The target is a putative glutathione-dependent formaldehyde-activating enzyme from Emericella nidulans.

Target sequence: MSSSLPLHPLLDNGISQGKPNFPGGKLYCHCASNKVEITLTSDVLHNHACGCSKCWKPKGSIFSVVGVVPTSALSVTANASKLAIIDKNAPIQRYACKECGVHLYGRIEVEHPFKGLDFVHVELSEGGGKEGWQGVQFAGFVSSLIGQGLDPELVPGVRERLKSLGLENYDALSPPLMDAIATWNAKRDGVVFRSSL

Starting minibinder, the first template: ESELARELRQGNYTQEQLVKMLDMGLEALEEVMEEDFAGMTEETRRMMEELEILLRIIVEKLYAMQ

Folding the sequences together gives this model.
Amino acid sequence: MSSSLPLHPLLDNGISQGKPNFPGGKLYCHCASNKVEITLTSDVLHNHACGCSKCWKPKGSIFSVVGVVPTSALSVTANASKLAIIDKNAPIQRYACKECGVHLYGRIEVEHPFKGLDFVHVELSEGGGKEGWQGVQFAGFVSSLIGQGLDPELVPGVRERLKSLGLENYDALSPPLMDAIATWNAKRDGVVFRSSL
Amino acid sequence: ESELARELRQGNYTQEQLVKMLDMGLEALEEVMEEDFAGMTEETRRMMEELEILLRIIVEKLYAMQ
Repeated sequence: MSSSLPLHPLLDNGISQGKPNFPGGKLYCHCASNKVEITLTSDVLHNHACGCSKCWKPKGSIFSVVGVVPTSALSVTANASKLAIIDKNAPIQRYACKECGVHLYGRIEVEHPFKGLDFVHVELSEGGGKEGWQGVQFAGFVSSLIGQGLDPELVPGVRERLKSLGLENYDALSPPLMDAIATWNAKRDGVVFRSSL
Repeated sequence: ESELARELRQGNYTQEQLVKMLDMGLEALEEVMEEDFAGMTEETRRMMEELEILLRIIVEKLYAMQ
């Protein structure tokens, strides 16, 4: 019954394995024409499903899928004037197409252990992320879905689906405890739970 | 289980006190999580295990008061 809850296009129908030494490729915004284009000269690393509220998610998905590349491997190769920074005061500066709202990349410009890394979404490639990019390797921040309004009673099933896909679930604490904390906080904050986001 | 966990389990606290303890524990957790993608050290692993025990006790007491 709950198997119809969309997780993400790169999760819902199985996880592609990727190709060794995949050389990278181009990612595009969703505009009909004059798409923002970024070019990656490497595959992504640490490609993962992320439940946090800050990551861009395709419409209807409860997770984001985020891969990491060195900043030196990423260049904006078309229509850079359509990019805007979502929050210039944030530690991770996220660049989105100001016409369609899709996030093309995140970049850390401040002194930080992750400085020099960019964050991208490989489903923005023409092959939808399945043409050789590293497959999703793990999931994180699943309890964050509760604070965004996902019914806490559905979350164990979401975790079970992730496990059945072969993904370890990297929460800071055990999943039952993380879910209980998130549920307490969401109720305290007046969140109204629903069966999908 | 640490001596602090045993004292927390046996003690009597108001809901307000437990909420404050929960918030303090989540603040500590947030600090660890902000460092988590640099790798997990032995000290970080032990901190996470202790936080797991302490926060579980606090959460169980909070839910028992509902």

Nothing here is measured in a lab: every structure and every effect is a computer model's prediction.

## Design 1

What does L62→V, in the binder's helix 3, do to binding?

Result: It is predicted to impair binding. L62 rests against target W184, and with valine the binder has no reliably modelled position. The shorter side chain may cover the tryptophan ring less well.

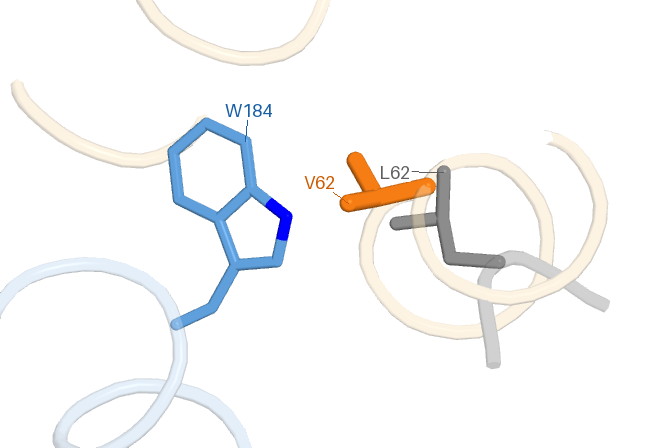
L62→V beside target W184, with the old side chain in gray, the new one in orange and target residues in blue. Only one of the repeated predictions is pictured each time, with dashes for its possible hydrogen bonds; the text follows the consensus of the predictions, so the two can differ.

## Design 2

How does Y63→F, also in helix 3, compare with the template?

Result: The design is predicted to bind more weakly. Y63 lies against target A180 and W184 and hydrogen-bonds to the A180 backbone. Phenylalanine keeps the ring but lacks the hydroxyl, which may explain why the binder's placement becomes uncertain.

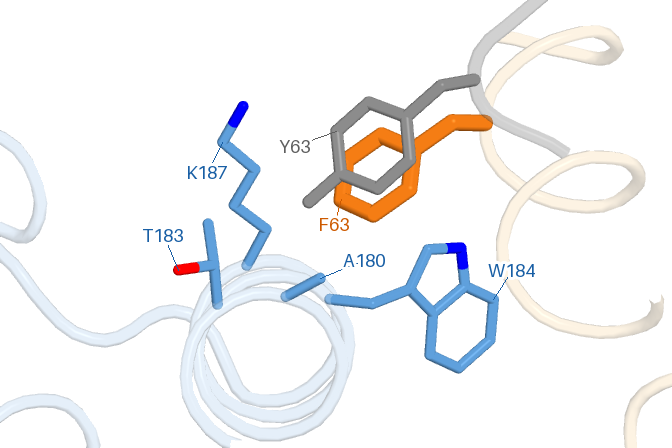
Y63→F with target A180, T183, W184 and K187.

## Design 3

What follows from L29→K + F37→L + V59→W, spanning helix 2, the connecting loop and helix 3?

Result: Together they are predicted to impair binding. In the template, L29 meets target A172 and L173, F37 meets target F114, and V59 meets target L177 and I181. No dependable complex emerges. Charge or excess bulk could disturb these nonpolar contacts, but no single substitution can be blamed.

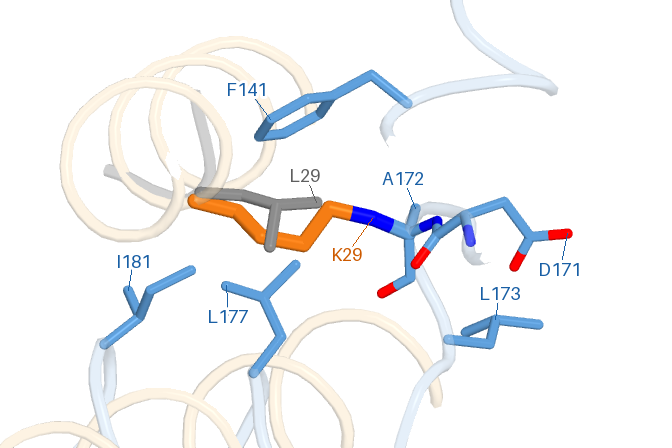
L29→K with target F141, D171, A172, L173, L177 and I181, the old binder overlaid on the new pose.

## Design 4

What is the effect of A38→R in the binder's loop?

Result: This design is predicted to bind more weakly. A38 only grazes target F114, and the arginine version cannot be placed with confidence. A charged group may be a poor neighbour for this hydrophobic spot.

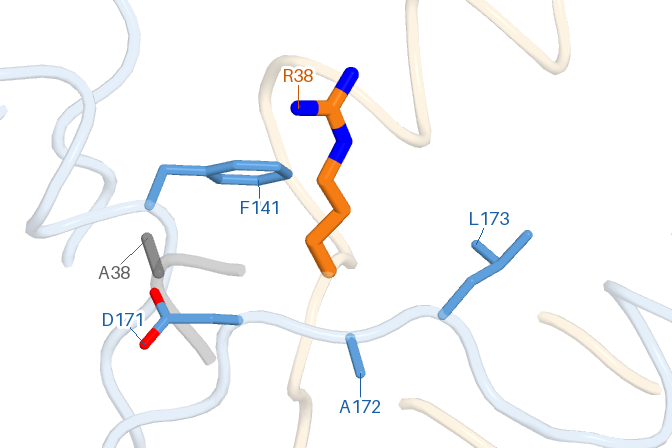
A38→R with target F141, D171, A172 and L173, the old binder overlaid on the new pose.

## Design 5

How does the binder fare with E34→F + F37→P + V59→I, in helix 2, the loop and helix 3?

Result: It is predicted to bind far more tightly and becomes the template. E34 has no lasting contact, whereas F34 leans on target H112. P37 keeps the contact with target F114 and adds its neighbour P113. V59 touches target L177 and I181, while the larger I59 reaches target A180, I181 and W184. Broader nonpolar coverage probably helps, though this design alone cannot divide the credit.

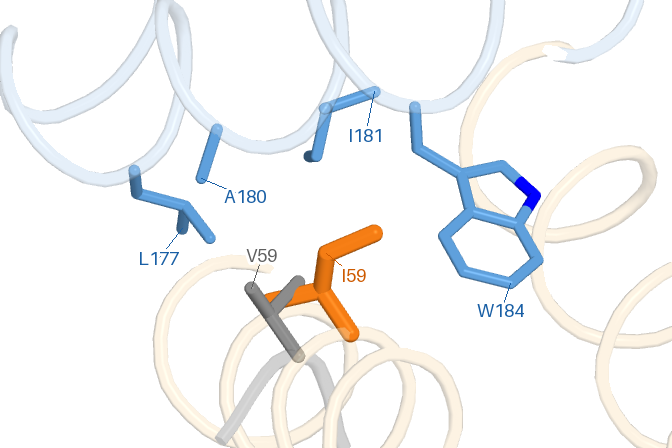
V59→I with target L177, A180, I181 and W184.

## Design 6

What happens with M48→L in helix 3?

Result: It is predicted to impair binding, though with some doubt, and is not kept. M48 touches target A172, and leucine adds target L173. Binder M33 gains target Y170, and binder F34 gains target P91 and V110. However, binder L29 loses target A172, and binder Y63 loses a hydrogen bond to the target's W184 backbone. These losses may outweigh the gains.

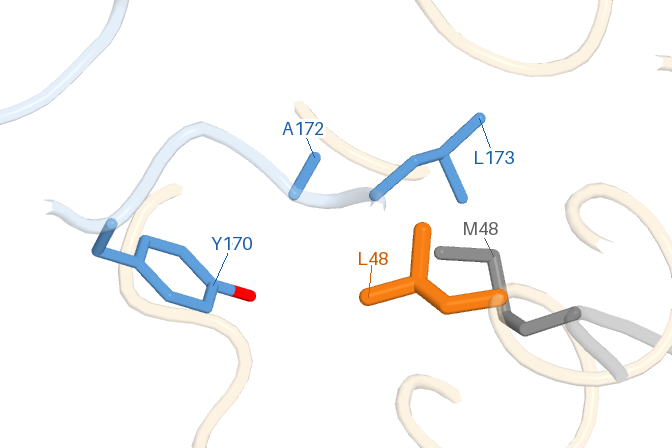
M48→L with target Y170, A172 and L173.

## Design 7

How does R56→T, in helix 3, affect binding?

Result: It is predicted to improve binding and joins the template. R56 hydrogen-bonds to target S174 and lies along target L177, which threonine only brushes. Binder L55 now reaches that leucine. Removing the long, charged side chain may let the helix settle better, although the contacts do not fully explain the gain.

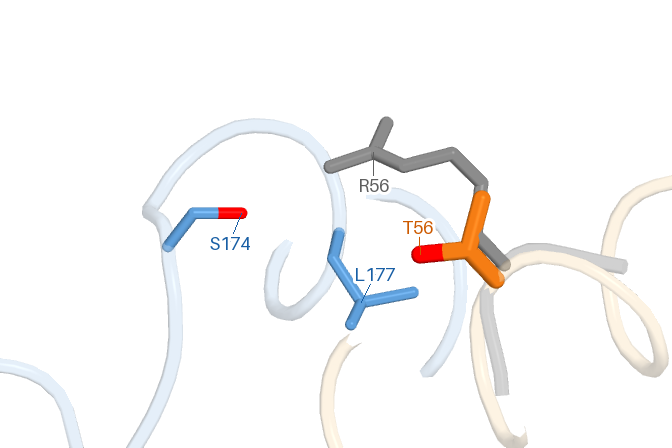
R56→T with target S174 and L177.

## Design 8

What does E52→I, one turn earlier in helix 3, do?

Result: The design is predicted to bind far more weakly. E52 fits against target L173, S174 and L177, hydrogen-bonding to both the backbone and side chain of the serine. Isoleucine's side chain can make neither bond, and no reliable complex is found, suggesting that glutamate is a polar anchor.

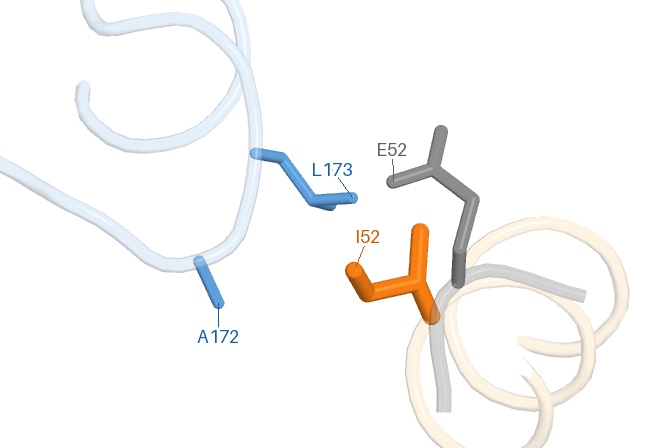
E52→I with target A172 and L173, the old binder overlaid on the new pose.

## Design 9

What does M48→L do now that helix 3 carries T56?

Result: It is predicted to impair binding. Here M48 touches target A172 and L173, while leucine retains only the latter. Binder P37 gains target H112, but binder L29 loses target M178. Both attempts suggest that flexible methionine fits better than branched leucine.

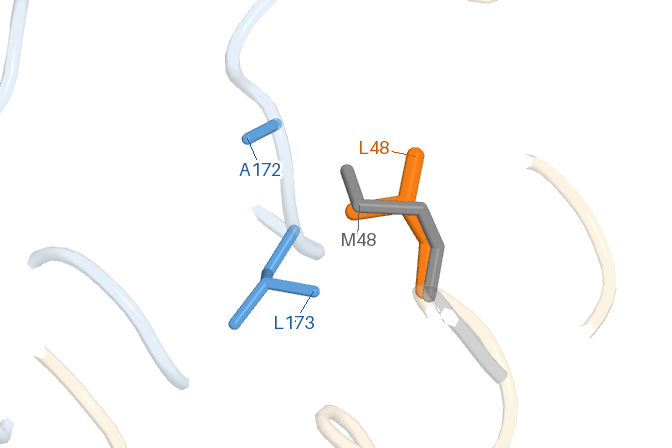
M48→L with target A172 and L173.

## Design 10

How does L22→Q + L29→W + F34→T, all in helix 2, compare with the template?

Result: The combination is predicted to impair binding severely. L22 covers target I181, L29 sits among target A172, L173 and M178, and F34 engages target H112 through packing and a backbone hydrogen bond. The new binder's position is unresolved. Added polarity at 22 and 34 or crowding at 29 could each contribute.

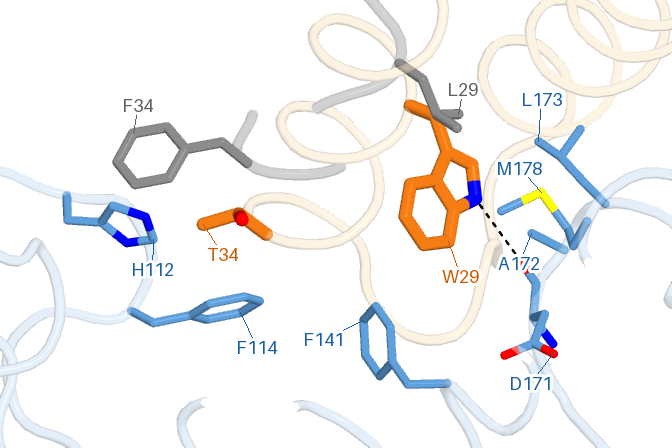
L29→W + F34→T with target H112, F114, F141, D171, A172, L173 and M178.

## Design 11

What happens when F34→E restores the starting residue in helix 2?

Result: The binder is predicted to bind more weakly. F34's packing and backbone hydrogen bond with target H112 give way to glancing contact with target H112 and P113. Binder M33 gains target F141, while binder L29 loses target M178. This reversal supports a contribution from F34 in Design 5, probably through its broad ring.

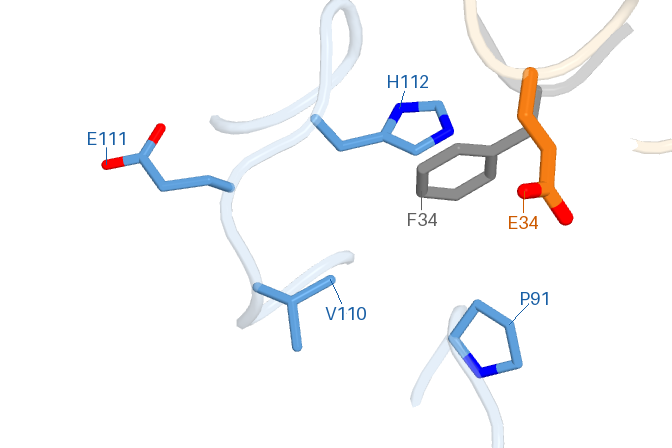
F34→E with target P91, V110, E111 and H112.

## Design 12

What follows from L26→V + L62→Q + Y63→G, across helices 2 and 3?

Result: This design is predicted to bind far more weakly. In the template, L26 contacts target I181, L62 contacts target W184, and Y63 lies against target A180 and W184 while hydrogen-bonding to both backbones. No trustworthy arrangement remains. All three substitutions remove nonpolar surface, a plausible cause, but their effects cannot be separated.

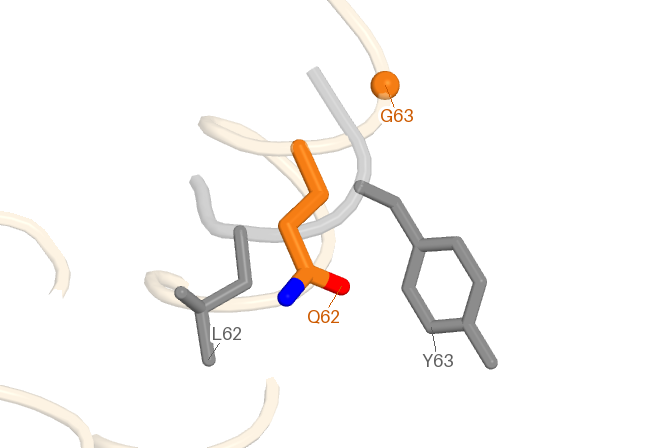
Y63→G + L62→Q, the old binder overlaid on the new pose.

## Design 13

What is the effect of Y63→E in helix 3?

Result: It is predicted to impair binding. Glutamate only skims target A180 and W184, without tyrosine's bonds to their backbones. Binder Q66 also loses target W184. Binder V19 and L22 gain that tryptophan, and binder M33 gains target F141, apparently without making up the difference.

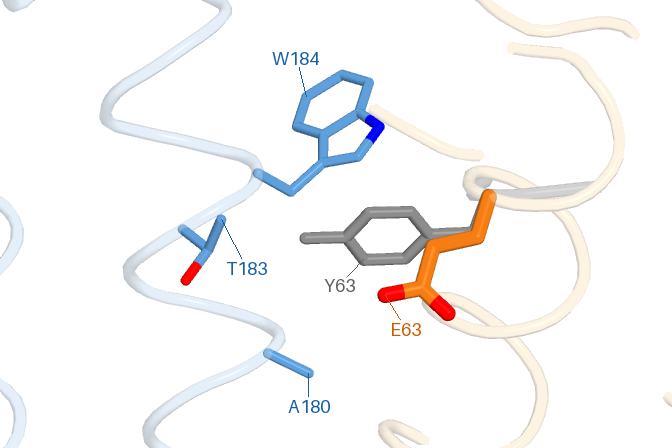
Y63→E with target A180, T183 and W184.

## Design 14

How does the binder fare with Q15→Y in helix 2?

Result: Binding is predicted to be essentially unchanged, and the template keeps Q15. Tyrosine rests on target W184, which glutamine only grazes. Binder V19 and L22 also gain that tryptophan, while binder Q66 loses it. Extra contact here seems to bring no net benefit.

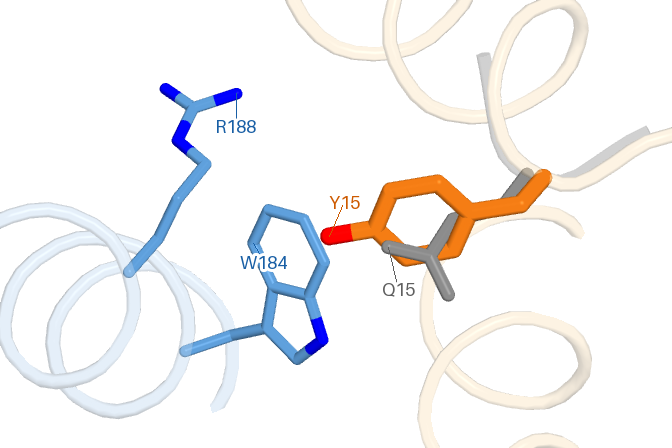
Q15→Y with target W184 and R188.

## Design 15

What does A38→M do in the binder's loop?

Result: The design is predicted to bind more tightly and becomes the template. Alanine makes no consistent contact, whereas methionine reaches target F114. Given arginine's result on the starting template, length seems useful here when the side chain is also nonpolar.

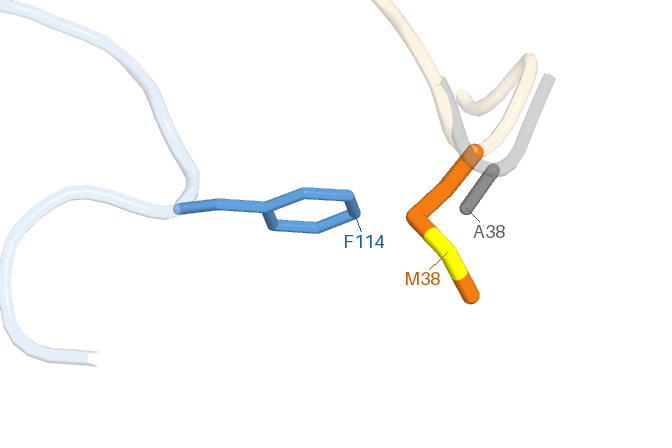
A38→M with target F114.

## Design 16

How does Y63→Q, in helix 3, affect binding?

Result: It is predicted to impair binding. Tyrosine's packing and hydrogen bonds with target A180 and W184 shrink to a faint touch on the alanine. Since phenylalanine and glutamate also fall short, the position appears to need both ring and hydroxyl.

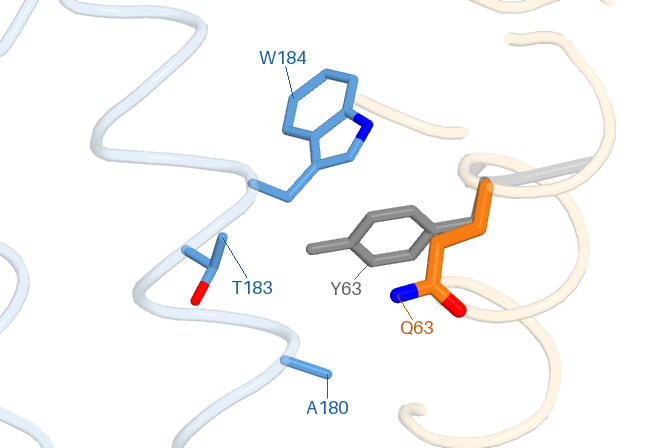
Y63→Q with target A180, T183 and W184.

## Design 17

What happens when I59→V restores the starting residue in helix 3?

Result: The binder is predicted to bind more weakly. Valine keeps target I181 but trades target A180 and W184 for L177. Binder F34 also loses its backbone hydrogen bond to target H112. Isoleucine's extra carbon probably fills this space better, supporting its contribution in Design 5.

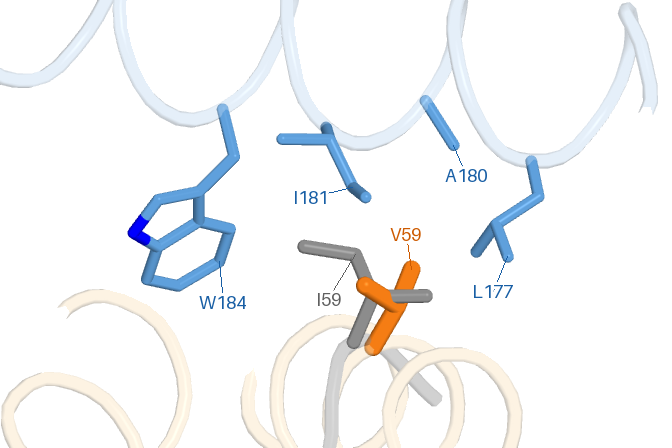
I59→V with target L177, A180, I181 and W184.

## The resulting binder

Design 15 is the best overall. It carries E34→F + F37→P + A38→M + R56→T + V59→I, has a confidently modelled interface, and is predicted to bind far more tightly than the starting binder.

Final sequence: ESELARELRQGNYTQEQLVKMLDMGLEALEEVMFEDPMGMTEETRRMMEELEILLTIIIEKLYAMQ

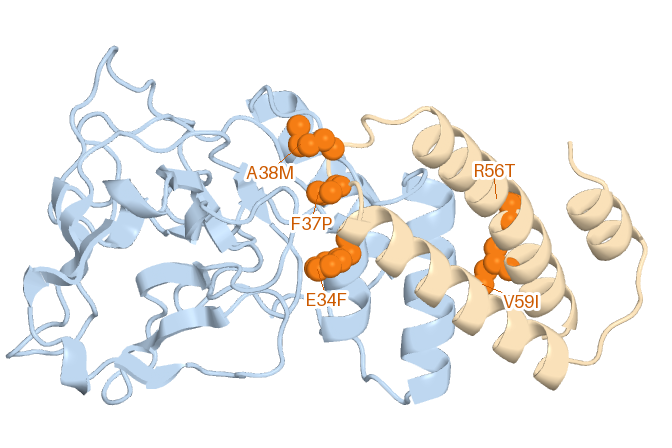
The whole final complex, with the target in pale blue, the binder in pale orange and side chains that differ from the start as orange spheres.

## What the target wants

The predictions favor nonpolar side chains along the target helix bearing L177, A180, I181 and W184. The binder supplies L22, L26, L55, I59 and L62, with valine less suitable at 59 or 62. Nearby, threonine is preferred to arginine at binder position 56.

Against the target's loops, they favor aromatic binder F34 at target H112, binder M38 at target F114, and flexible binder M48 at target L173. Binder L29, M33 and P37 also line this surface, though none is tested alone.

Two polar anchors complete the picture: binder E52 bonds to target S174, and binder Y63 to the backbones of target A180 and W184. Binder D23 also forms an untested salt bridge with target R188. The predictions argue against replacing either anchor, placing glutamate at binder position 34 or arginine at 38, and assuming that more contacts always make a better design.